Interviewer: What surface of the target does this binder cover?

Designer: A mostly helical patch on a 2'-5' RNA ligase family protein from a Burkholderiales bacterium, where hydrophobic side chains lie among charged ones. Every structure and binding effect here is a computational prediction, with no experimental measurement behind it.

Interviewer: The target's sequence is MSAEAYSFWLVPEAPVEREFGTLVRALAPLFGMPAFAPHATVQGDLDLSADEAESIARELVDGESPLAWRAWGIQWTEHPFRTFFVAFDRADRFHALLERAARLTGTREGLSPFPHLSLAYGSLPVREKIARSRPLAGAVEGRTIRFDRLVVALSGKEIPVGDWRVVATVNLGPDP

The starting binder, 67 residues long, is MIKEELRKAYEEFSENSNEDDEEQLKALKKFFSELGLDPDDVEDFWKDNKGFLIRIFFTIAKAYGII

Here is the predicted structure of the unmutated complex.
Amino acid sequence: MSAEAYSFWLVPEAPVEREFGTLVRALAPLFGMPAFAPHATVQGDLDLSADEAESIARELVDGESPLAWRAWGIQWTEHPFRTFFVAFDRADRFHALLERAARLTGTREGLSPFPHLSLAYGSLPVREKIARSRPLAGAVEGRTIRFDRLVVALSGKEIPVGDWRVVATVNLGPDP
Amino acid sequence: MIKEELRKAYEEFSENSNEDDEEQLKALKKFFSELGLDPDDVEDFWKDNKGFLIRIFFTIAKAYGII
Repeated sequence: MSAEAYSFWLVPEAPVEREFGTLVRALAPLFGMPAFAPHATVQGDLDLSADEAESIARELVDGESPLAWRAWGIQWTEHPFRTFFVAFDRADRFHALLERAARLTGTREGLSPFPHLSLAYGSLPVREKIARSRPLAGAVEGRTIRFDRLVVALSGKEIPVGDWRVVATVNLGPDP
Repeated sequence: MIKEELRKAYEEFSENSNEDDEEQLKALKKFFSELGLDPDDVEDFWKDNKGFLIRIFFTIAKAYGII
């Protein structure tokens, strides 16, 4: 089997995607890992073909409107894929979307453990994470971030971050 | 070296901090282009949320020891 794995990502609306994309690219050299497209994972590292993943993605968000989540700040952990991220204290429909994804894919593996939007990966001392988070926190705290697309990305634990790419995009429906 | 080019762009921004937006934006485009960002994306970010872009700029400059 080739080293292919796919993930379902929620993507922020274009102006916000650009803002976080800029931040991700600017932080990448400091954290020592490649930049990536800003996203919130629904389910990742799936052993599917690209066509299977796209078919499931379209069914997953059929009838869905954009999701609005409230950012609470910037947090960090020692986990390699939750290193430095925007945290949310309100993420409407997050759990319902994950449950639907698990039904459609037939597995609970790869489900996101909590709503987050990563800004950087890599291993940095906590002191450095605190220093970098402090001037940025005011710009994100309390913001409502709307997600208007679900994408299928070539992305997984065996795929170098620099090789991650979007292979399909599904627009969410209009607000009710 | 990337640090020296970042320093030059930072100095252009600092010398134009009281200038019109056009000169500040030009310096920011130069700064972020050294980090691999497309100047058009920087300009769009500036139009949408200038304050956040400037916060990122200072954060990165400080991290590289420029300030």

Each variant is built on the best design so far, the incumbent, and compared with it. Should I prioritize Ile56Met? The binder's Ile56, in helix 4, rests against target Leu23.

Designer: No, predicted binding falls sharply, and the variant has no reliable placement on the target. A compact, branched side chain probably fits against Leu23 better than long, flexible methionine.

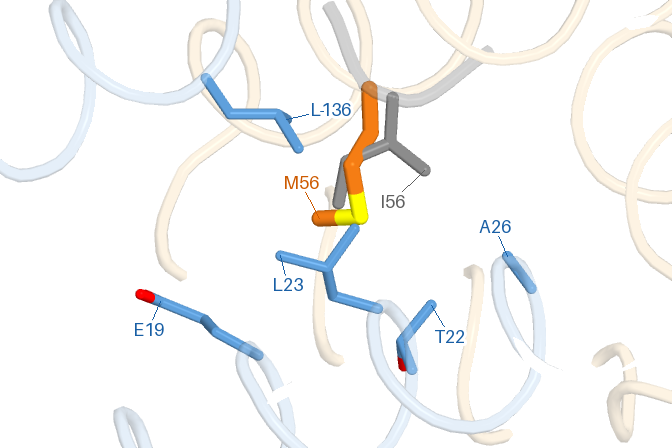
Ile56Met near target Thr22, Leu23 and Leu136, with the old side chain gray, the new one orange and target residues blue. The close-ups each come from a single predicted structure, whose polar contacts are dashed; the text counts only contacts that most of the models share.

Interviewer: Binder Ile60, a turn further along, touches target Ala26. Would Ile60Ala make the complex more or less stable?

Designer: Much less stable, by prediction, with no dependable binding arrangement. Alanine is probably too short to reach a partner as small as Ala26.

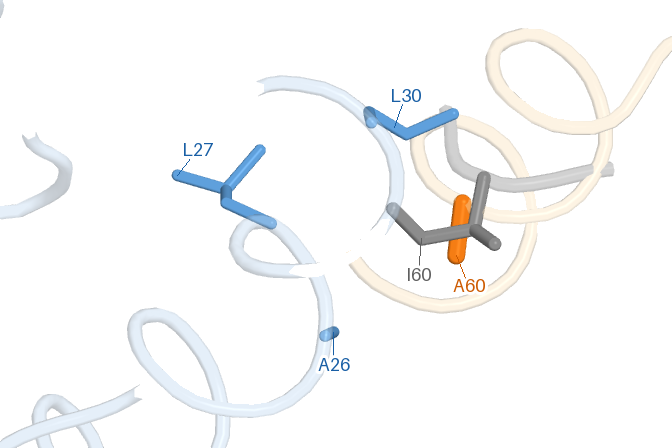
Ile60Ala, overlaid on the earlier pose, with target Ala26, Leu27 and Leu30.

Interviewer: The binder's loop residue Leu37 lies against target Thr22 and Arg25. Does Leu37Tyr make a better binder?

Designer: No, a far worse one is predicted, and its position on the target becomes uncertain. The ring may be too bulky for that space.

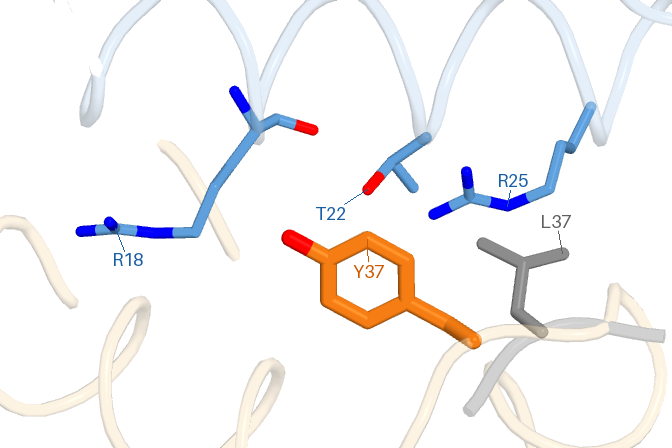
Leu37Tyr with target Arg18, Thr22 and Arg25.

Interviewer: Binder Phe45, in helix 3, covers target Glu19 and Thr22. Hypothetically, would Phe45Ile bind better or worse?

Designer: Neither, as modelled. Isoleucine keeps those partners and also touches Arg18, so another hydrophobic side chain seems adequate in this design. The incumbent stays.

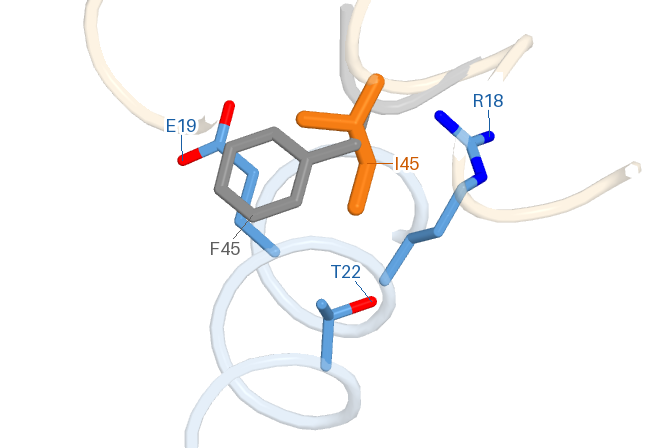
Phe45Ile with target Arg18, Glu19 and Thr22.

Interviewer: Should I prioritize Phe45Tyr with Ile60Trp, changing the residues that meet target Glu19, Thr22 and Ala26?

Designer: No, computed binding drops steeply and no trustworthy complex emerges. Tryptophan could crowd the helix around Ala26, or tyrosine's hydroxyl could fit poorly. The pair doesn't separate those possibilities.

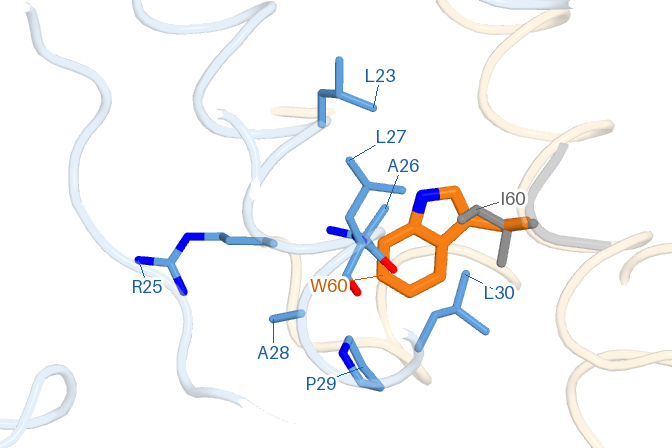
Ile60Trp, overlaid on the earlier pose, with target Leu23, Ala26, Leu27 and Leu30.

Interviewer: Binder Gly36, in the loop, only grazes target Arg25. What happens to the complex's stability if Gly36Asp joins Phe45Arg, which replaces the ring over Glu19 and Thr22?

Designer: It is predicted to be less stable, with the docking left in doubt. Both new charges look complementary to nearby target residues, but losing the ring's packing or glycine's flexibility may cost more than they return.

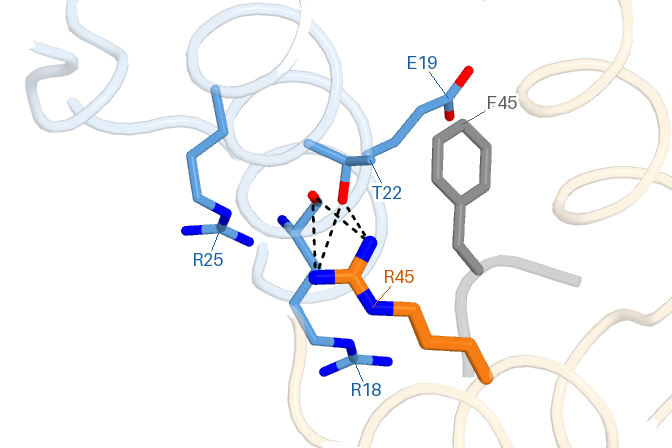
Phe45Arg with target Arg18, Glu19, Thr22 and Arg25.

Interviewer: Binder Lys62, in helix 4, has no lasting contact with the target. Does Lys62Glu make a better binder?

Designer: Yes, in the predictions it does. Glu62 forms a salt bridge with target Arg132, so the charge reversal plausibly turns repulsion into attraction. This variant becomes the incumbent.

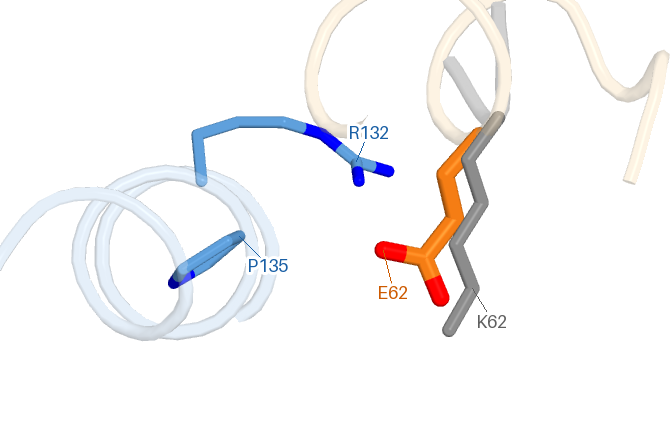
Lys62Glu with target Arg132 and Pro135.

Interviewer: Back to the binder's glycine that brushes target Arg25. Would Gly36Ile bind better or worse?

Designer: Far worse, computationally, with no convincing placement. Glycine permits backbone angles that other residues find difficult, branched isoleucine especially, and this loop may need them.

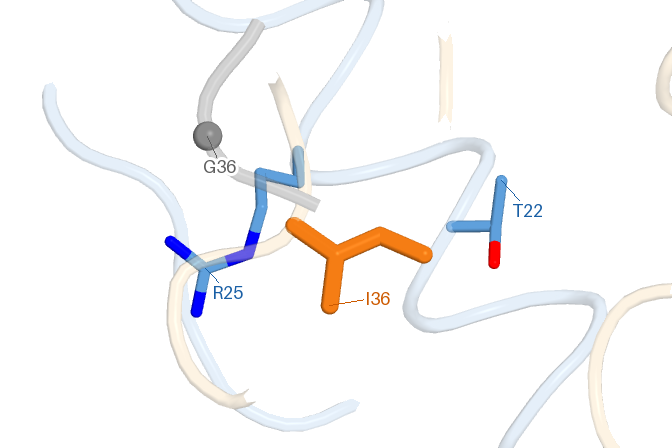
Gly36Ile, overlaid on the earlier pose, with target Thr22 and Arg25.

Interviewer: In binder helix 3, Asp41 leans on target Arg18, and Phe45 on Glu19 and Thr22. Should I prioritize Asp41Glu with Phe45Lys?

Designer: No, expected binding falls a long way, and the complex is poorly defined. Glutamate preserves the charge while lysine gives up a broad hydrophobic face, so I suspect position 45, though the longer acid could also contribute.

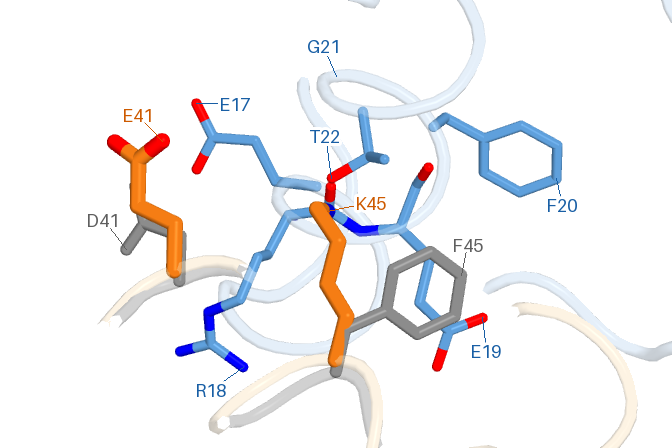
Phe45Lys and Asp41Glu with target Arg18, Glu19 and Thr22.

Interviewer: Binder Arg55, in helix 4, hydrogen-bonds to the backbone of target Pro135 and lies against Pro135 and Gly138. Would Arg55Asp leave the complex more or less stable?

Designer: Much more stable, the predictions say, and this is the new incumbent. Asp55 merely skims Pro135, Leu136 and Ala139, and the hydrogen bond is gone, so contacts don't explain the gain. Perhaps shedding bulk helps the helix settle, or negative charge suits the region around target Arg132.

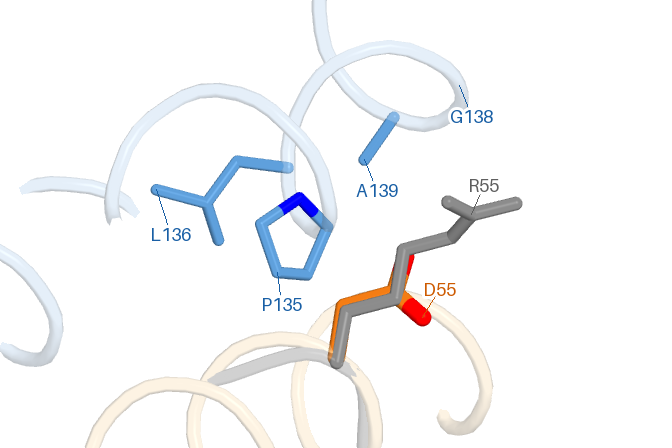
Arg55Asp with target Pro135, Leu136, Gly138 and Ala139.

Interviewer: With Glu62 and Asp55 in place, does Phe45Ile, over target Glu19 and Thr22, make a better binder?

Designer: No, this time it is predicted to be much worse. Isoleucine touches Arg18, Glu19 and Thr22 just as before, so its partners don't account for the difference. Tolerance of a substitution apparently depends on the rest of the design.

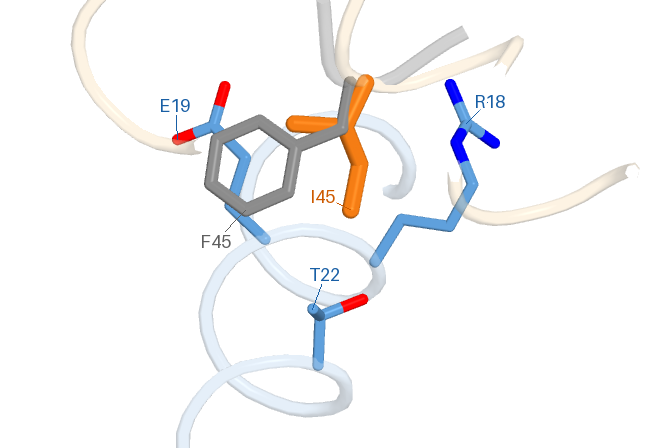
Phe45Ile in the binder carrying Asp55 and Glu62, with target Arg18, Glu19 and Thr22.

Interviewer: Binder Ile60 meets target Ala26, and binder Tyr64 meets Leu30. Hypothetically, would Ile60Met with Tyr64Phe bind better or worse?

Designer: Considerably worse, as computed. Met60 reaches Leu27 as well as Ala26, but Phe64 no longer stays in contact with the target. Losing the packing on Leu30 may matter, as may losing isoleucine's shape. Neither substitution can be blamed alone.

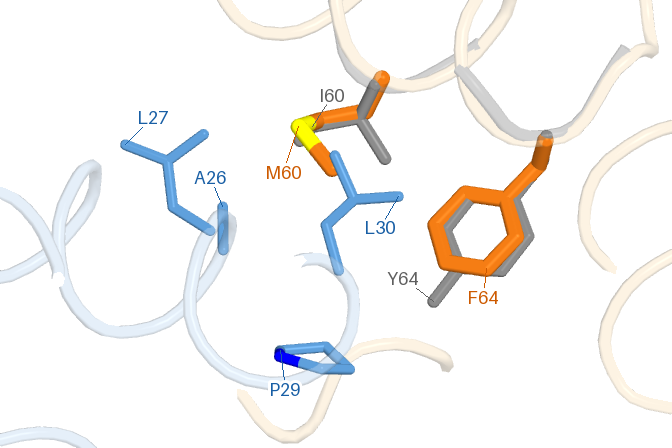
Ile60Met and Tyr64Phe with target Ala26, Leu27, Pro29 and Leu30.

Interviewer: Binder Thr59, in helix 4, now touches target Arg132, while Leu37 sits on Thr22 and Arg25. Should I prioritize Leu37Val with Thr59Met?

Designer: Yes, predicted binding rises, and the pair goes into the incumbent. Val37 keeps the same partners, while Met59 spreads across Leu27, Arg132, Pro135 and Leu136. Elsewhere, binder Phe32 gains contact with Thr22, and Asp41 and Asp44 gain salt bridges to Arg18, although Phe52 loses touch with Leu23. Methionine filling a hydrophobic hollow is an appealing explanation, but the smaller valine might also let the binder sit closer.

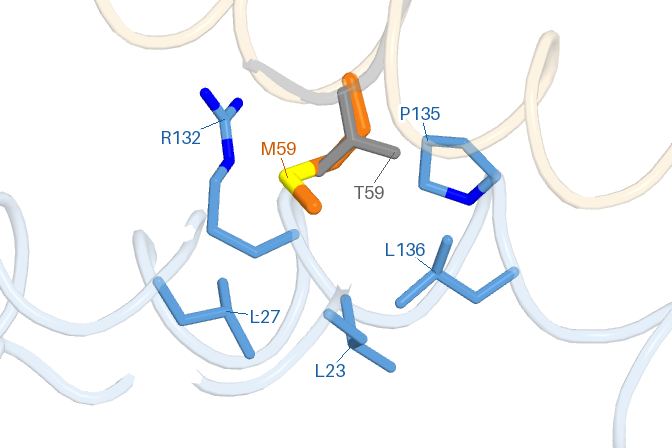
Thr59Met with target Leu27, Arg132, Pro135 and Leu136.

Interviewer: In this incumbent, Phe45 still covers target Glu19 and Thr22. Would Phe45Ile make the complex more or less stable?

Designer: Markedly less stable in the model. Ile45 again touches Arg18, Glu19 and Thr22, but binder Asp41 loses its salt bridge to Arg18, and binder Phe52 slips off Val140. The ring may help position its neighbours in the later designs, though the starting one tolerates its loss.

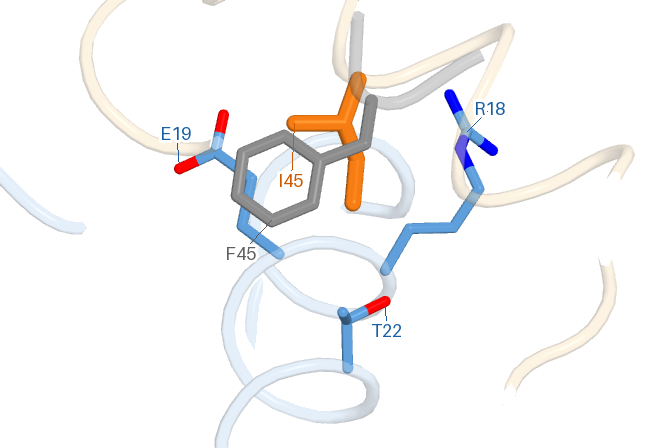
Phe45Ile in the binder that also carries Val37 and Met59, with target Arg18, Glu19 and Thr22.

Interviewer: Binder Glu11, in helix 1, makes no persistent target contact. Does Glu11Asp make a better binder?

Designer: No, predicted binding is about the same. Asp11 also stays clear of the target and keeps the charge, which probably explains why little changes. The incumbent stands.

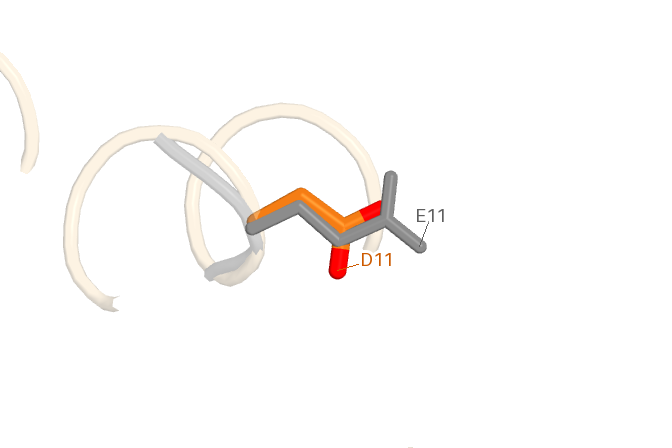
Glu11Asp, with no target residue close enough to be drawn.

Interviewer: Which design comes out best overall?

Designer: The one carrying Leu37Val, Arg55Asp, Thr59Met and Lys62Glu. It is predicted to bind far better than the start, with a well-defined interface. Its sequence is MIKEELRKAYEEFSENSNEDDEEQLKALKKFFSELGVDPDDVEDFWKDNKGFLIDIFFMIAEAYGII

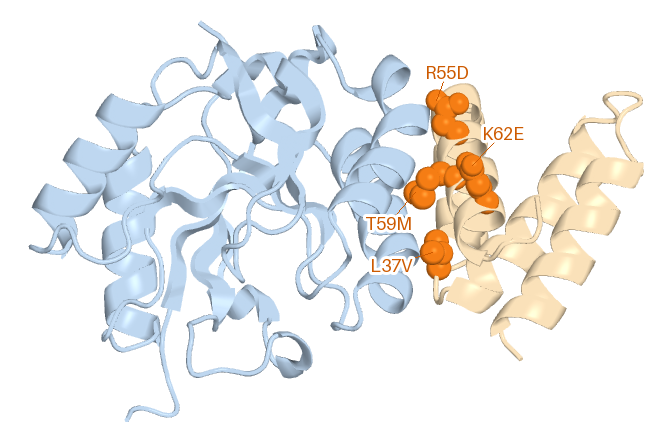
The final complex, with the target pale blue, the binder pale orange and side chains that differ from the start as orange spheres.

Interviewer: So what does this target want from a binder?

Designer: The predictions favor closely fitted hydrophobic packing with acidic residues at its edges. Binder Phe45 covers target Glu19 and Thr22, Phe52 spans Glu19, Phe20, Ala139 and Val140, and branched Ile56 and Ile60 meet Leu23 and Ala26. Phe32, Leu35, Ala63 and Tyr64 extend that packing along the same target helix. Compact Val37 and long Met59 are favored as a pair, with methionine reaching Leu27 and Leu136.

At the edges, binder Asp41, Asp44 and Asp48 pair with target Arg18, and Asn49 hydrogen-bonds to Glu19. Acids are favored over the original basic residues at 55 and 62, although the Glu62 salt bridge to Arg132 isn't a clear feature of the final complex.

The predictions argue against methionine at 56, alanine at 60, tyrosine at 37 and isoleucine at 36, and against isoleucine at 45 in the improved designs. Charged residues or tyrosine at 45, larger ones at 60 and phenylalanine at 64 also fare poorly, though only paired substitutions speak to those.